The target is AXF11_02725, a protein of the UPF0102 family. The site is a helix together with neighbouring loops and strands, and the binder is a nanobody.

Target sequence: MGKLRNNREIGFKYEEIAKKYLILRGLTYVESNFSSRYGEIDLIFKDVKNGEMLVFVEVKYRKNDFFGKAIEMVTKEKQNKILATSQVYILKNKWNSGIRYDIIGIDSFSNNIRWIKNAF

Starting nanobody: QLQLVESGGGLVQAGGSLRLSCTASGSTMSMGWFRQGPGKEREFVAYIINIMGGTYYADSVKGRFTISRDNAKNTLYLQMNSLKSEDTAVYYCAAISNGKYKEMVWGKGTRVTVSS

All structures and outcomes here come from computational prediction, not measurement. Numbering is sequential along each chain, with no antibody scheme, and mutations are always in the binder.

Q: Binder Gly54 only grazes target Arg37 and Tyr38. Is G54W worth making?

A: Probably not; binding is predicted to fall steeply. The mutant cannot be placed reliably on the target. The bulky ring may not fit, or the loop may need glycine's flexibility. We keep the starting design.

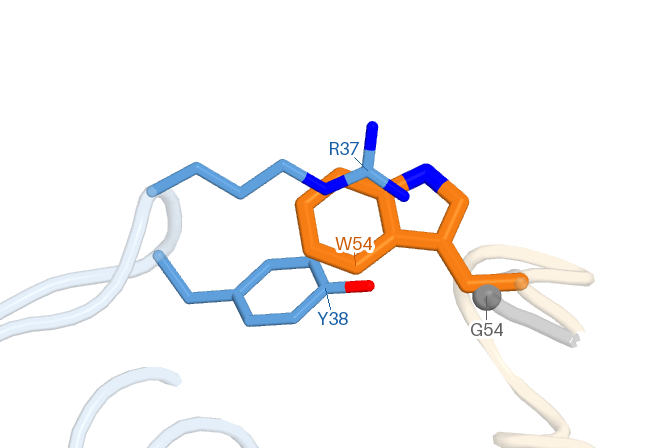
G54W laid onto the earlier pose near target Arg37 and Tyr38, with the old residue gray, the new orange and the target's residues blue. Only one of the repeated predictions is pictured each time, with dashes for its possible hydrogen bonds; some don't hold up in repeat predictions, and the text doesn't count them.

Q: Binder Met29 rests on target Leu83, Lys100 skims target Asn118, and Lys102 lies against target Tyr101. Can we order M29L, K100S and K102R together without losing binding?

A: Yes, binding is expected to improve, and this becomes the running best. Leu29 touches target Leu83 and Gln87, while Ser100 stays marginal. Arg102 contacts target Ile99 and Tyr101, makes a backbone-to-backbone hydrogen bond with Ile99, and bonds to the backbone of target Phe120. The binder's own Tyr101 also meets target Met53. Better packing and hydrogen bonding may both contribute, but no single mutation can take the credit.

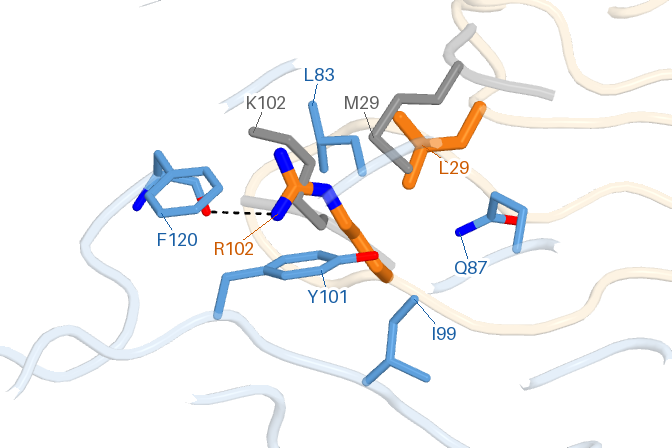
K102R and M29L with target Leu83, Gln87, Ile99, Tyr101 and Phe120.

Q: Binder Met52 touches target Tyr38, Lys81 and Ala84. Does M52Y tighten or loosen the modelled complex?

A: It tightens the modelled complex, so we carry it forward. Tyr52 keeps target Tyr38 and Ala84 and exchanges Lys81 for Asn80. Its broad ring probably covers this patch better, although binder Gly54 loses a backbone hydrogen bond to target Tyr38.

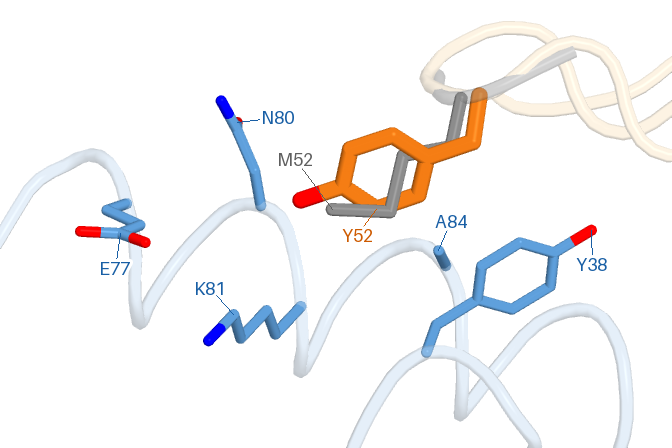
M52Y with target Tyr38, Asn80, Lys81 and Ala84.

Q: Binder Tyr101 lies on target Met53 and Gly98. If we swap in Y101F, does the binder hold on any differently?

A: Not really; predicted binding is about the same. Phe101 retains only target Met53, suggesting that the hydroxyl and the Gly98 contact add little. We keep tyrosine.

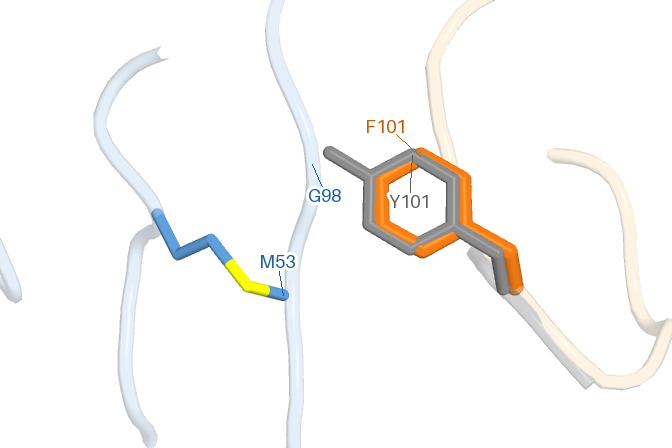
Y101F with target Met53 and Gly98.

Q: Binder Leu29 sits against target Leu83 and Gln87. Would a colleague be justified in thinking that L29D changes binding?

A: Yes, predicted binding is far poorer. Asp29 scarcely reaches either residue. A short, charged side chain is probably a poor partner for the nonpolar target Leu83.

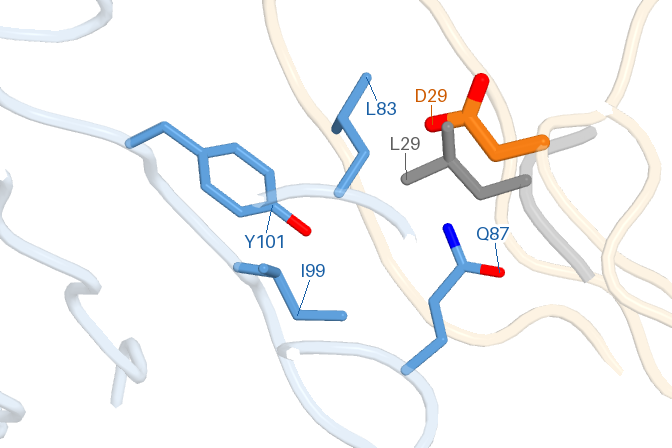
L29D with target Leu83, Gln87, Ile99 and Tyr101.

Q: Binder Asn50 has no lasting contact with the target. Compared with the running best, does N50S improve binding?

A: No, predicted binding declines. Ser50 has no stable partner either, but binder Ile49 loses target Val88, and binder Ile96 loses target Ile90. Direct contacts do not explain this; Asn50 may help shape its loop.

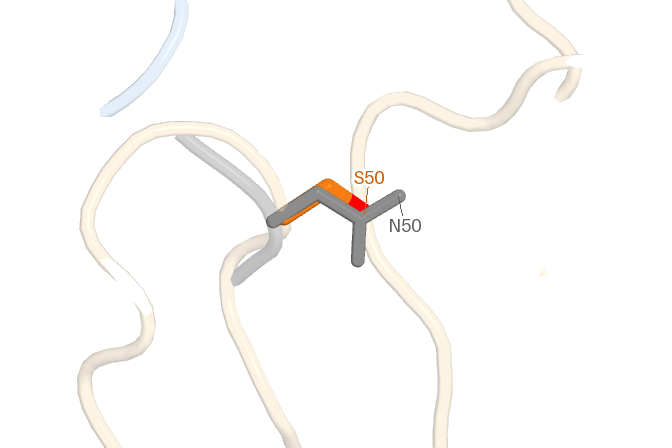
N50S, with no target residue near enough to draw.

Q: Return to binder Leu29, against target Leu83 and Gln87. Is L29H worth making?

A: Probably not; a large fall in binding is predicted. The binder shifts, and His29 merely brushes target Phe120. Taken with the aspartate mutant, this suggests a position suited to nonpolar side chains.

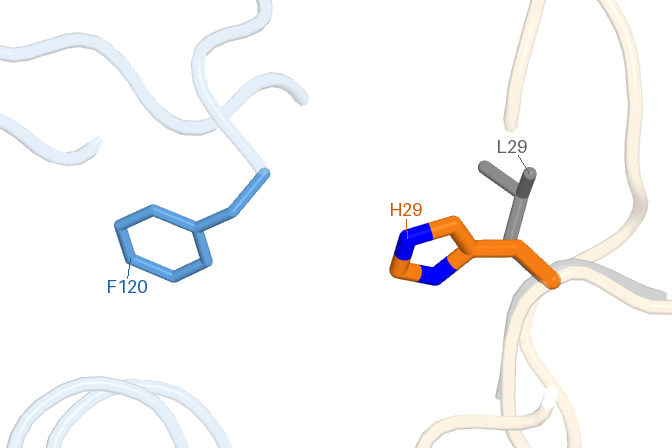
L29H near target Phe120, with the old binder laid onto the new pose.

Q: Binder Thr55 just brushes target Arg37. Can we order T55D without losing binding?

A: No, binding is expected to drop sharply. We might imagine a salt bridge to the arginine, but Asp55 finds no steady partner. Binder Leu29, Ile49 and Ile96 each lose a contact with the target helix, so the damage may be indirect.

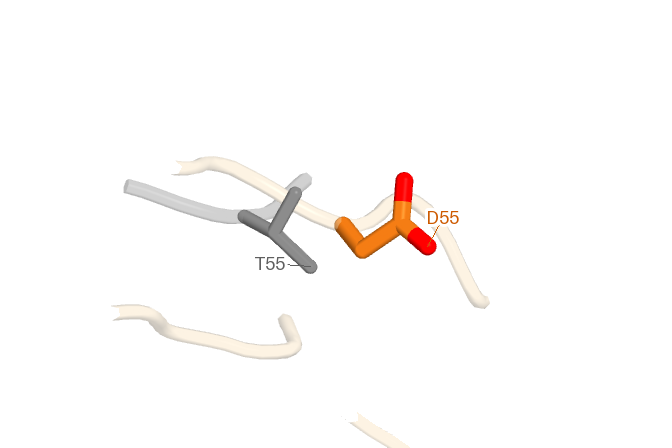
T55D, with no target residue near enough to draw.

Q: Binder Met104 leans on target Asn96. Does M104D tighten or loosen the modelled complex?

A: It loosens the modelled complex greatly, leaving no dependable arrangement to inspect. One possible reason is the cost of stripping water from a charged group where methionine used to lie.

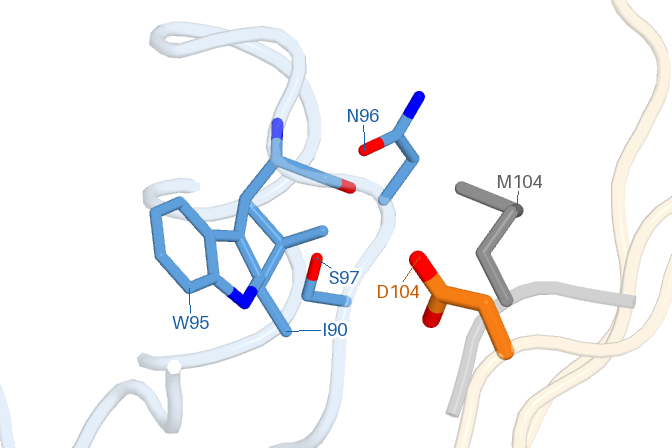
M104D with target Ile90, Trp95, Asn96 and Ser97.

Q: Binder Tyr52 covers target Tyr38, Asn80 and Ala84. If we swap in Y52N, does the binder hold on any differently?

A: Yes, its predicted hold weakens. Asn52 reaches only target Tyr38. It is probably too short to span the loop and helix as methionine and tyrosine do.

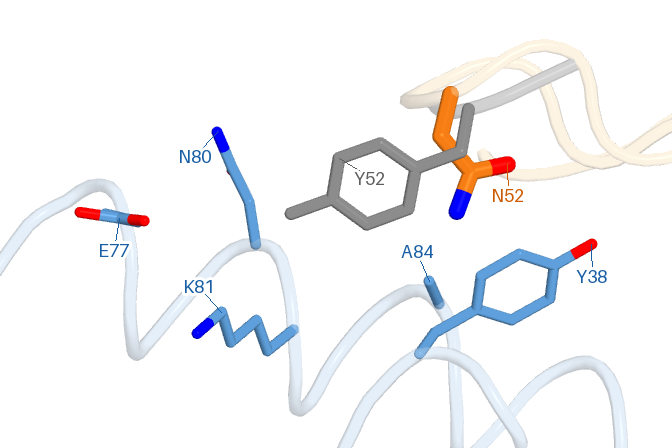
Y52N with target Tyr38, Asn80 and Ala84.

Q: Binder Tyr47 rests on target Leu91. Is it true, as a colleague might suppose, that Y47L alters binding?

A: Yes, the mutant is predicted to bind much more poorly. Leu47 still touches target Leu91, though binder Ile49 loses target Val88. The contacts hardly explain so large an effect; perhaps the aromatic ring supports neighbouring side chains.

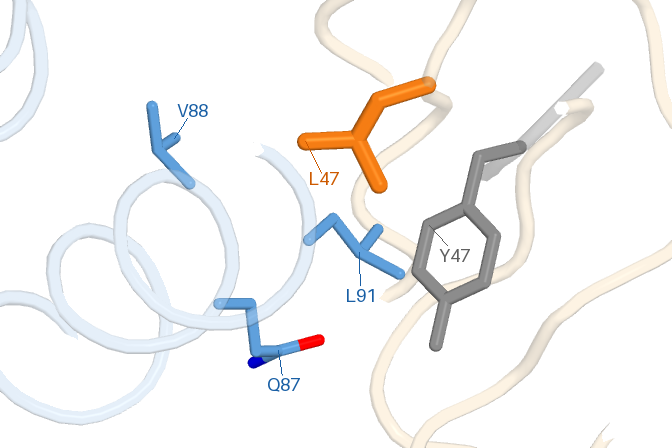
Y47L with target Gln87, Val88 and Leu91.

Q: Binder Tyr52 covers target Tyr38, Asn80 and Ala84; binder Tyr101 meets target Met53 and Gly98; and binder Glu103 skims target Ser97 and Gly98. Do Y52N, Y101H and E103S together improve on the running best?

A: No, predicted binding declines. Asn52 keeps only target Tyr38, His101 has no stable partner, and Ser103 stays peripheral. New hydrogen bonds elsewhere apparently cannot replace the lost packing. Y52N is already harmful alone, so the roles of the other two remain unclear.

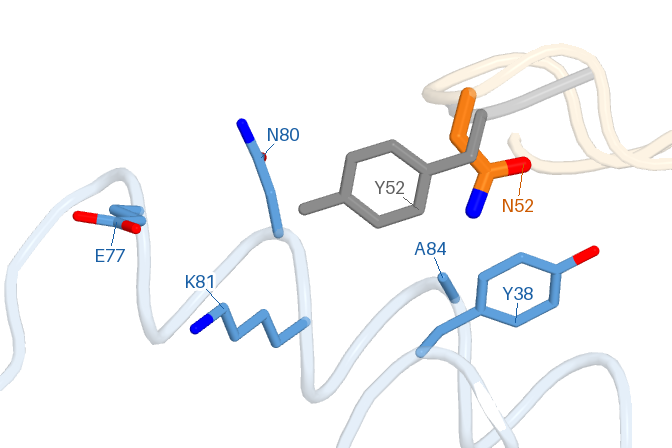
Y52N in the combined mutant, with target Tyr38, Asn80 and Ala84.

Q: Binder Ser30 touches and hydrogen-bonds to target Gln87. Is S30G worth making?

A: Probably, yes. A gain in binding is predicted, and this becomes the running best. Target Gln87 now hydrogen-bonds to the backbones of binder Gly30 and Leu29, and to binder Tyr47. Some packing is lost, but removing the side chain seems to let the glutamine settle among better polar partners.

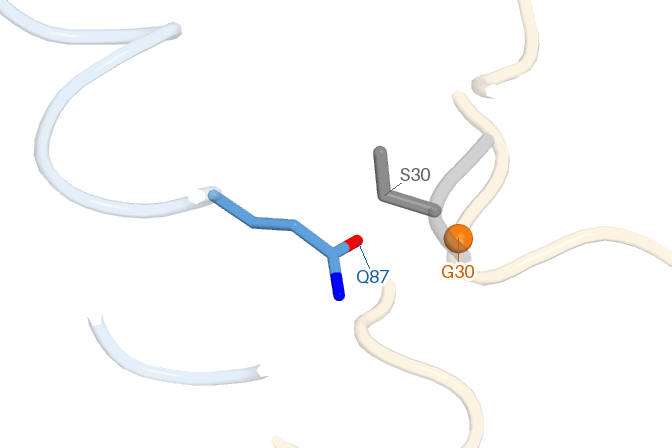
S30G with target Gln87.

Q: Binder Gly30 bonds to target Gln87; binder Ile49 touches target Tyr38, Ala84 and Gln87; and binder Tyr101 meets target Met53. Can we order G30E, I49Q and Y101F without losing binding?

A: No, a severe drop is expected, and the mutant's placement is uncertain. Y101F alone is about neutral in the earlier design, so suspicion falls on the other two, which may crowd target Gln87 with polar groups.

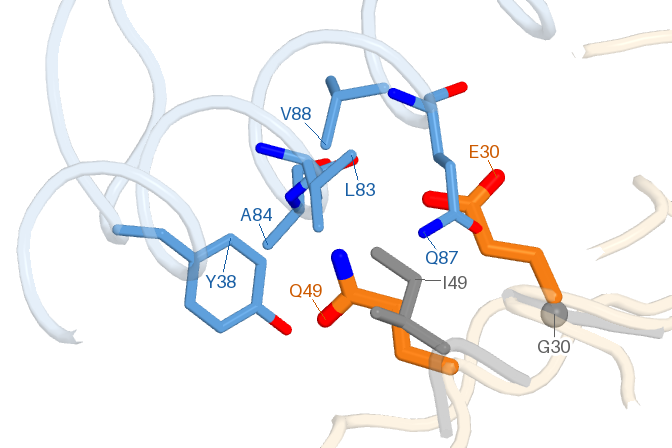
I49Q and G30E laid onto the earlier pose, with target Tyr38, Ala84 and Gln87.

Q: Binder Ile96 touches target Gln87, Ile90 and Ile99; binder Arg102 engages target Ile99, Tyr101 and Phe120; and binder Met104 meets target Asn96. Do I96F, R102F and M104H tighten or loosen the modelled complex?

A: They loosen the modelled complex. Phe96 keeps the same partners, and His104 moves to target Ile90. Phe102 adds packing with target Leu83 and Phe120 but lacks arginine's hydrogen bond to the latter. Binder Trp106 also parts from target Asn96. The lost polar contacts may outweigh the added aromatic surface.

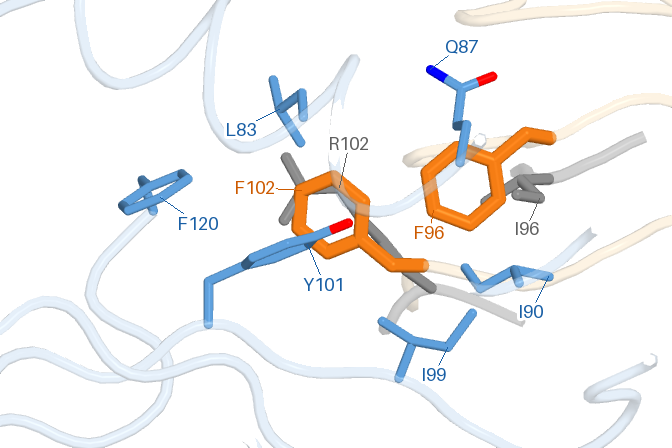
R102F and I96F with target Leu83, Ile90, Ile99 and Phe120.

Q: Binder Thr55 grazes target Arg37; binder Ser100 now makes a backbone hydrogen bond to target Asn118; and binder Arg102 engages target Ile99, Tyr101 and Phe120. With T55K, S100P and R102P, does the binder hold on any differently?

A: Yes, it is predicted to hold less well. Lys55 remains marginal and the prolines preserve most modelled contacts, but the bond to target Phe120 disappears. That loss or a stiffened loop could be responsible; we cannot separate the mutations.

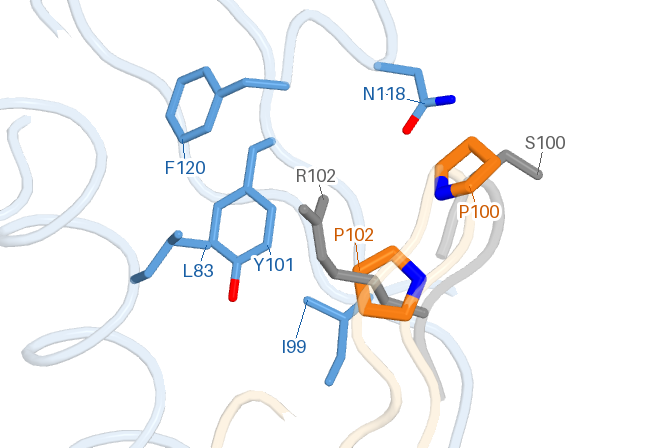
R102P and S100P with target Ile99, Tyr101, Asn118 and Phe120.

Q: Binder Leu29 and Tyr47 both bond to target Gln87 and touch target Leu83 and Leu91, respectively, while binder Arg102 engages target Ile99, Tyr101 and Phe120. Should a colleague expect L29N, Y47H and R102I to change binding?

A: Yes, computed binding is far weaker, and the binder shifts. Asn29 and His47 still bond to target Gln87, but Asn29 leaves target Leu83. Ile102 touches target Leu83, Tyr101 and Phe120 without arginine's hydrogen bonds. Several anchors probably weaken together.

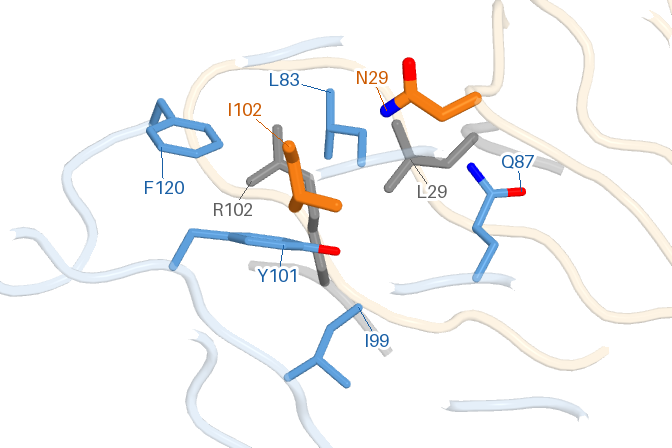
R102I and L29N with target Leu83, Gln87, Tyr101 and Phe120.

Q: Binder Asn50 has no steady partner; binder Tyr52 covers target Tyr38, Asn80 and Ala84; and binder Glu103 skims target Ser97 and Gly98. Do N50V, Y52G and E103P improve on the running best?

A: No, predicted binding declines greatly. Val50 and Gly52 make no lasting contact, Pro103 touches only lightly, and binder Arg102 loses its backbone bond to target Ile99. Removing the ring and constraining the backbone beside Arg102 may both contribute.

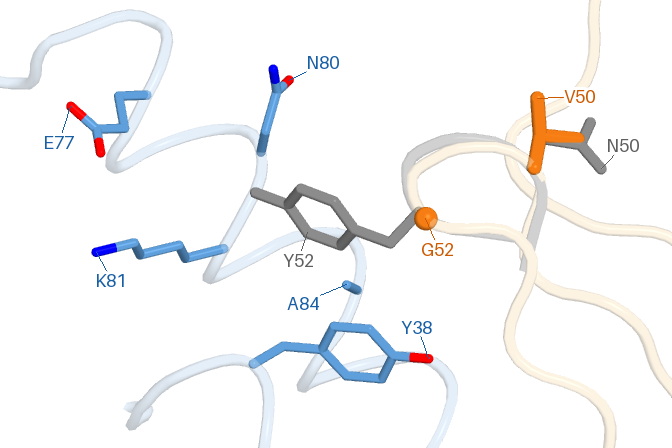
Y52G and N50V with target Tyr38, Asn80 and Ala84.

Q: Binder Ile49 touches target Tyr38, Ala84 and Gln87; binder Glu103 skims target Ser97 and Gly98; and binder Met104 meets target Asn96. Are I49N, E103T and M104L worth making?

A: Probably not; binding is predicted to fall. Thr103 bonds to the backbones of target Asn96 and Ser97, and Leu104 meets target Lys94 and Trp95. However, Asn49 hardly reaches its old partners, and binder Phe44 and Trp106 lose contacts. Gains along the loop seem not to repay losses along the helix.

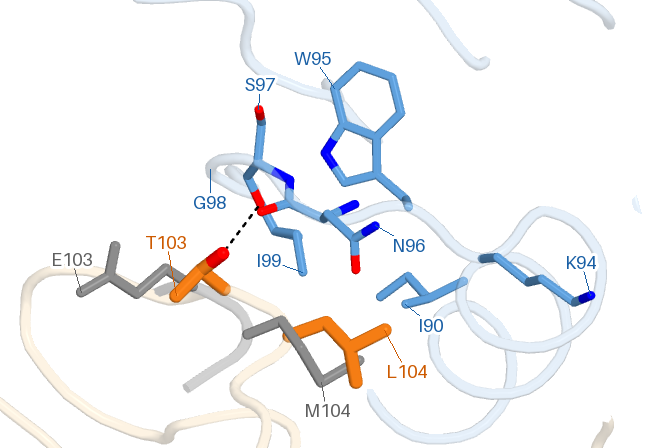
M104L and E103T with target Lys94, Trp95, Asn96 and Ser97.

The best design overall carries M29L, S30G, M52Y, K100S and K102R, and is predicted to bind far better than the start.

Final nanobody: QLQLVESGGGLVQAGGSLRLSCTASGSTLGMGWFRQGPGKEREFVAYIINIYGGTYYADSVKGRFTISRDNAKNTLYLQMNSLKSEDTAVYYCAAISNGSYREMVWGKGTRVTVSS

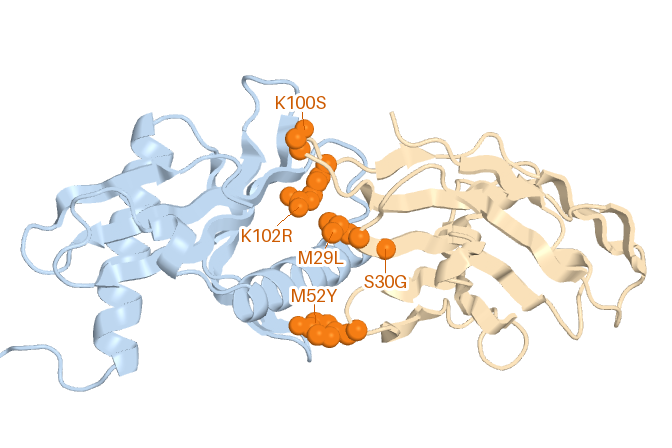
The final complex, with the target pale blue, the binder pale orange and side chains that differ from the start as orange spheres.

Along the target helix, the predictions favor nonpolar packing around a well-satisfied Gln87. That means binder Leu29 against target Leu83, binder Ile49 and Tyr52 bridging target Tyr38 and Ala84, and binder Tyr47 over target Leu91. Glycine at binder position 30 appears to leave room for the glutamine's hydrogen bonds.

Beside the helix, they favor designs with binder Arg102 bonding to the backbones of target Ile99 and Phe120, although that position is never changed alone. Methionine suits binder position 104, and either tyrosine or phenylalanine serves at 101.

They argue against aspartate at binder positions 29, 55 and 104, histidine at 29, leucine at 47 and small residues at 52. They also favor keeping binder Asn50, Gly54 and Thr55, which seem to matter despite having little contact with the target.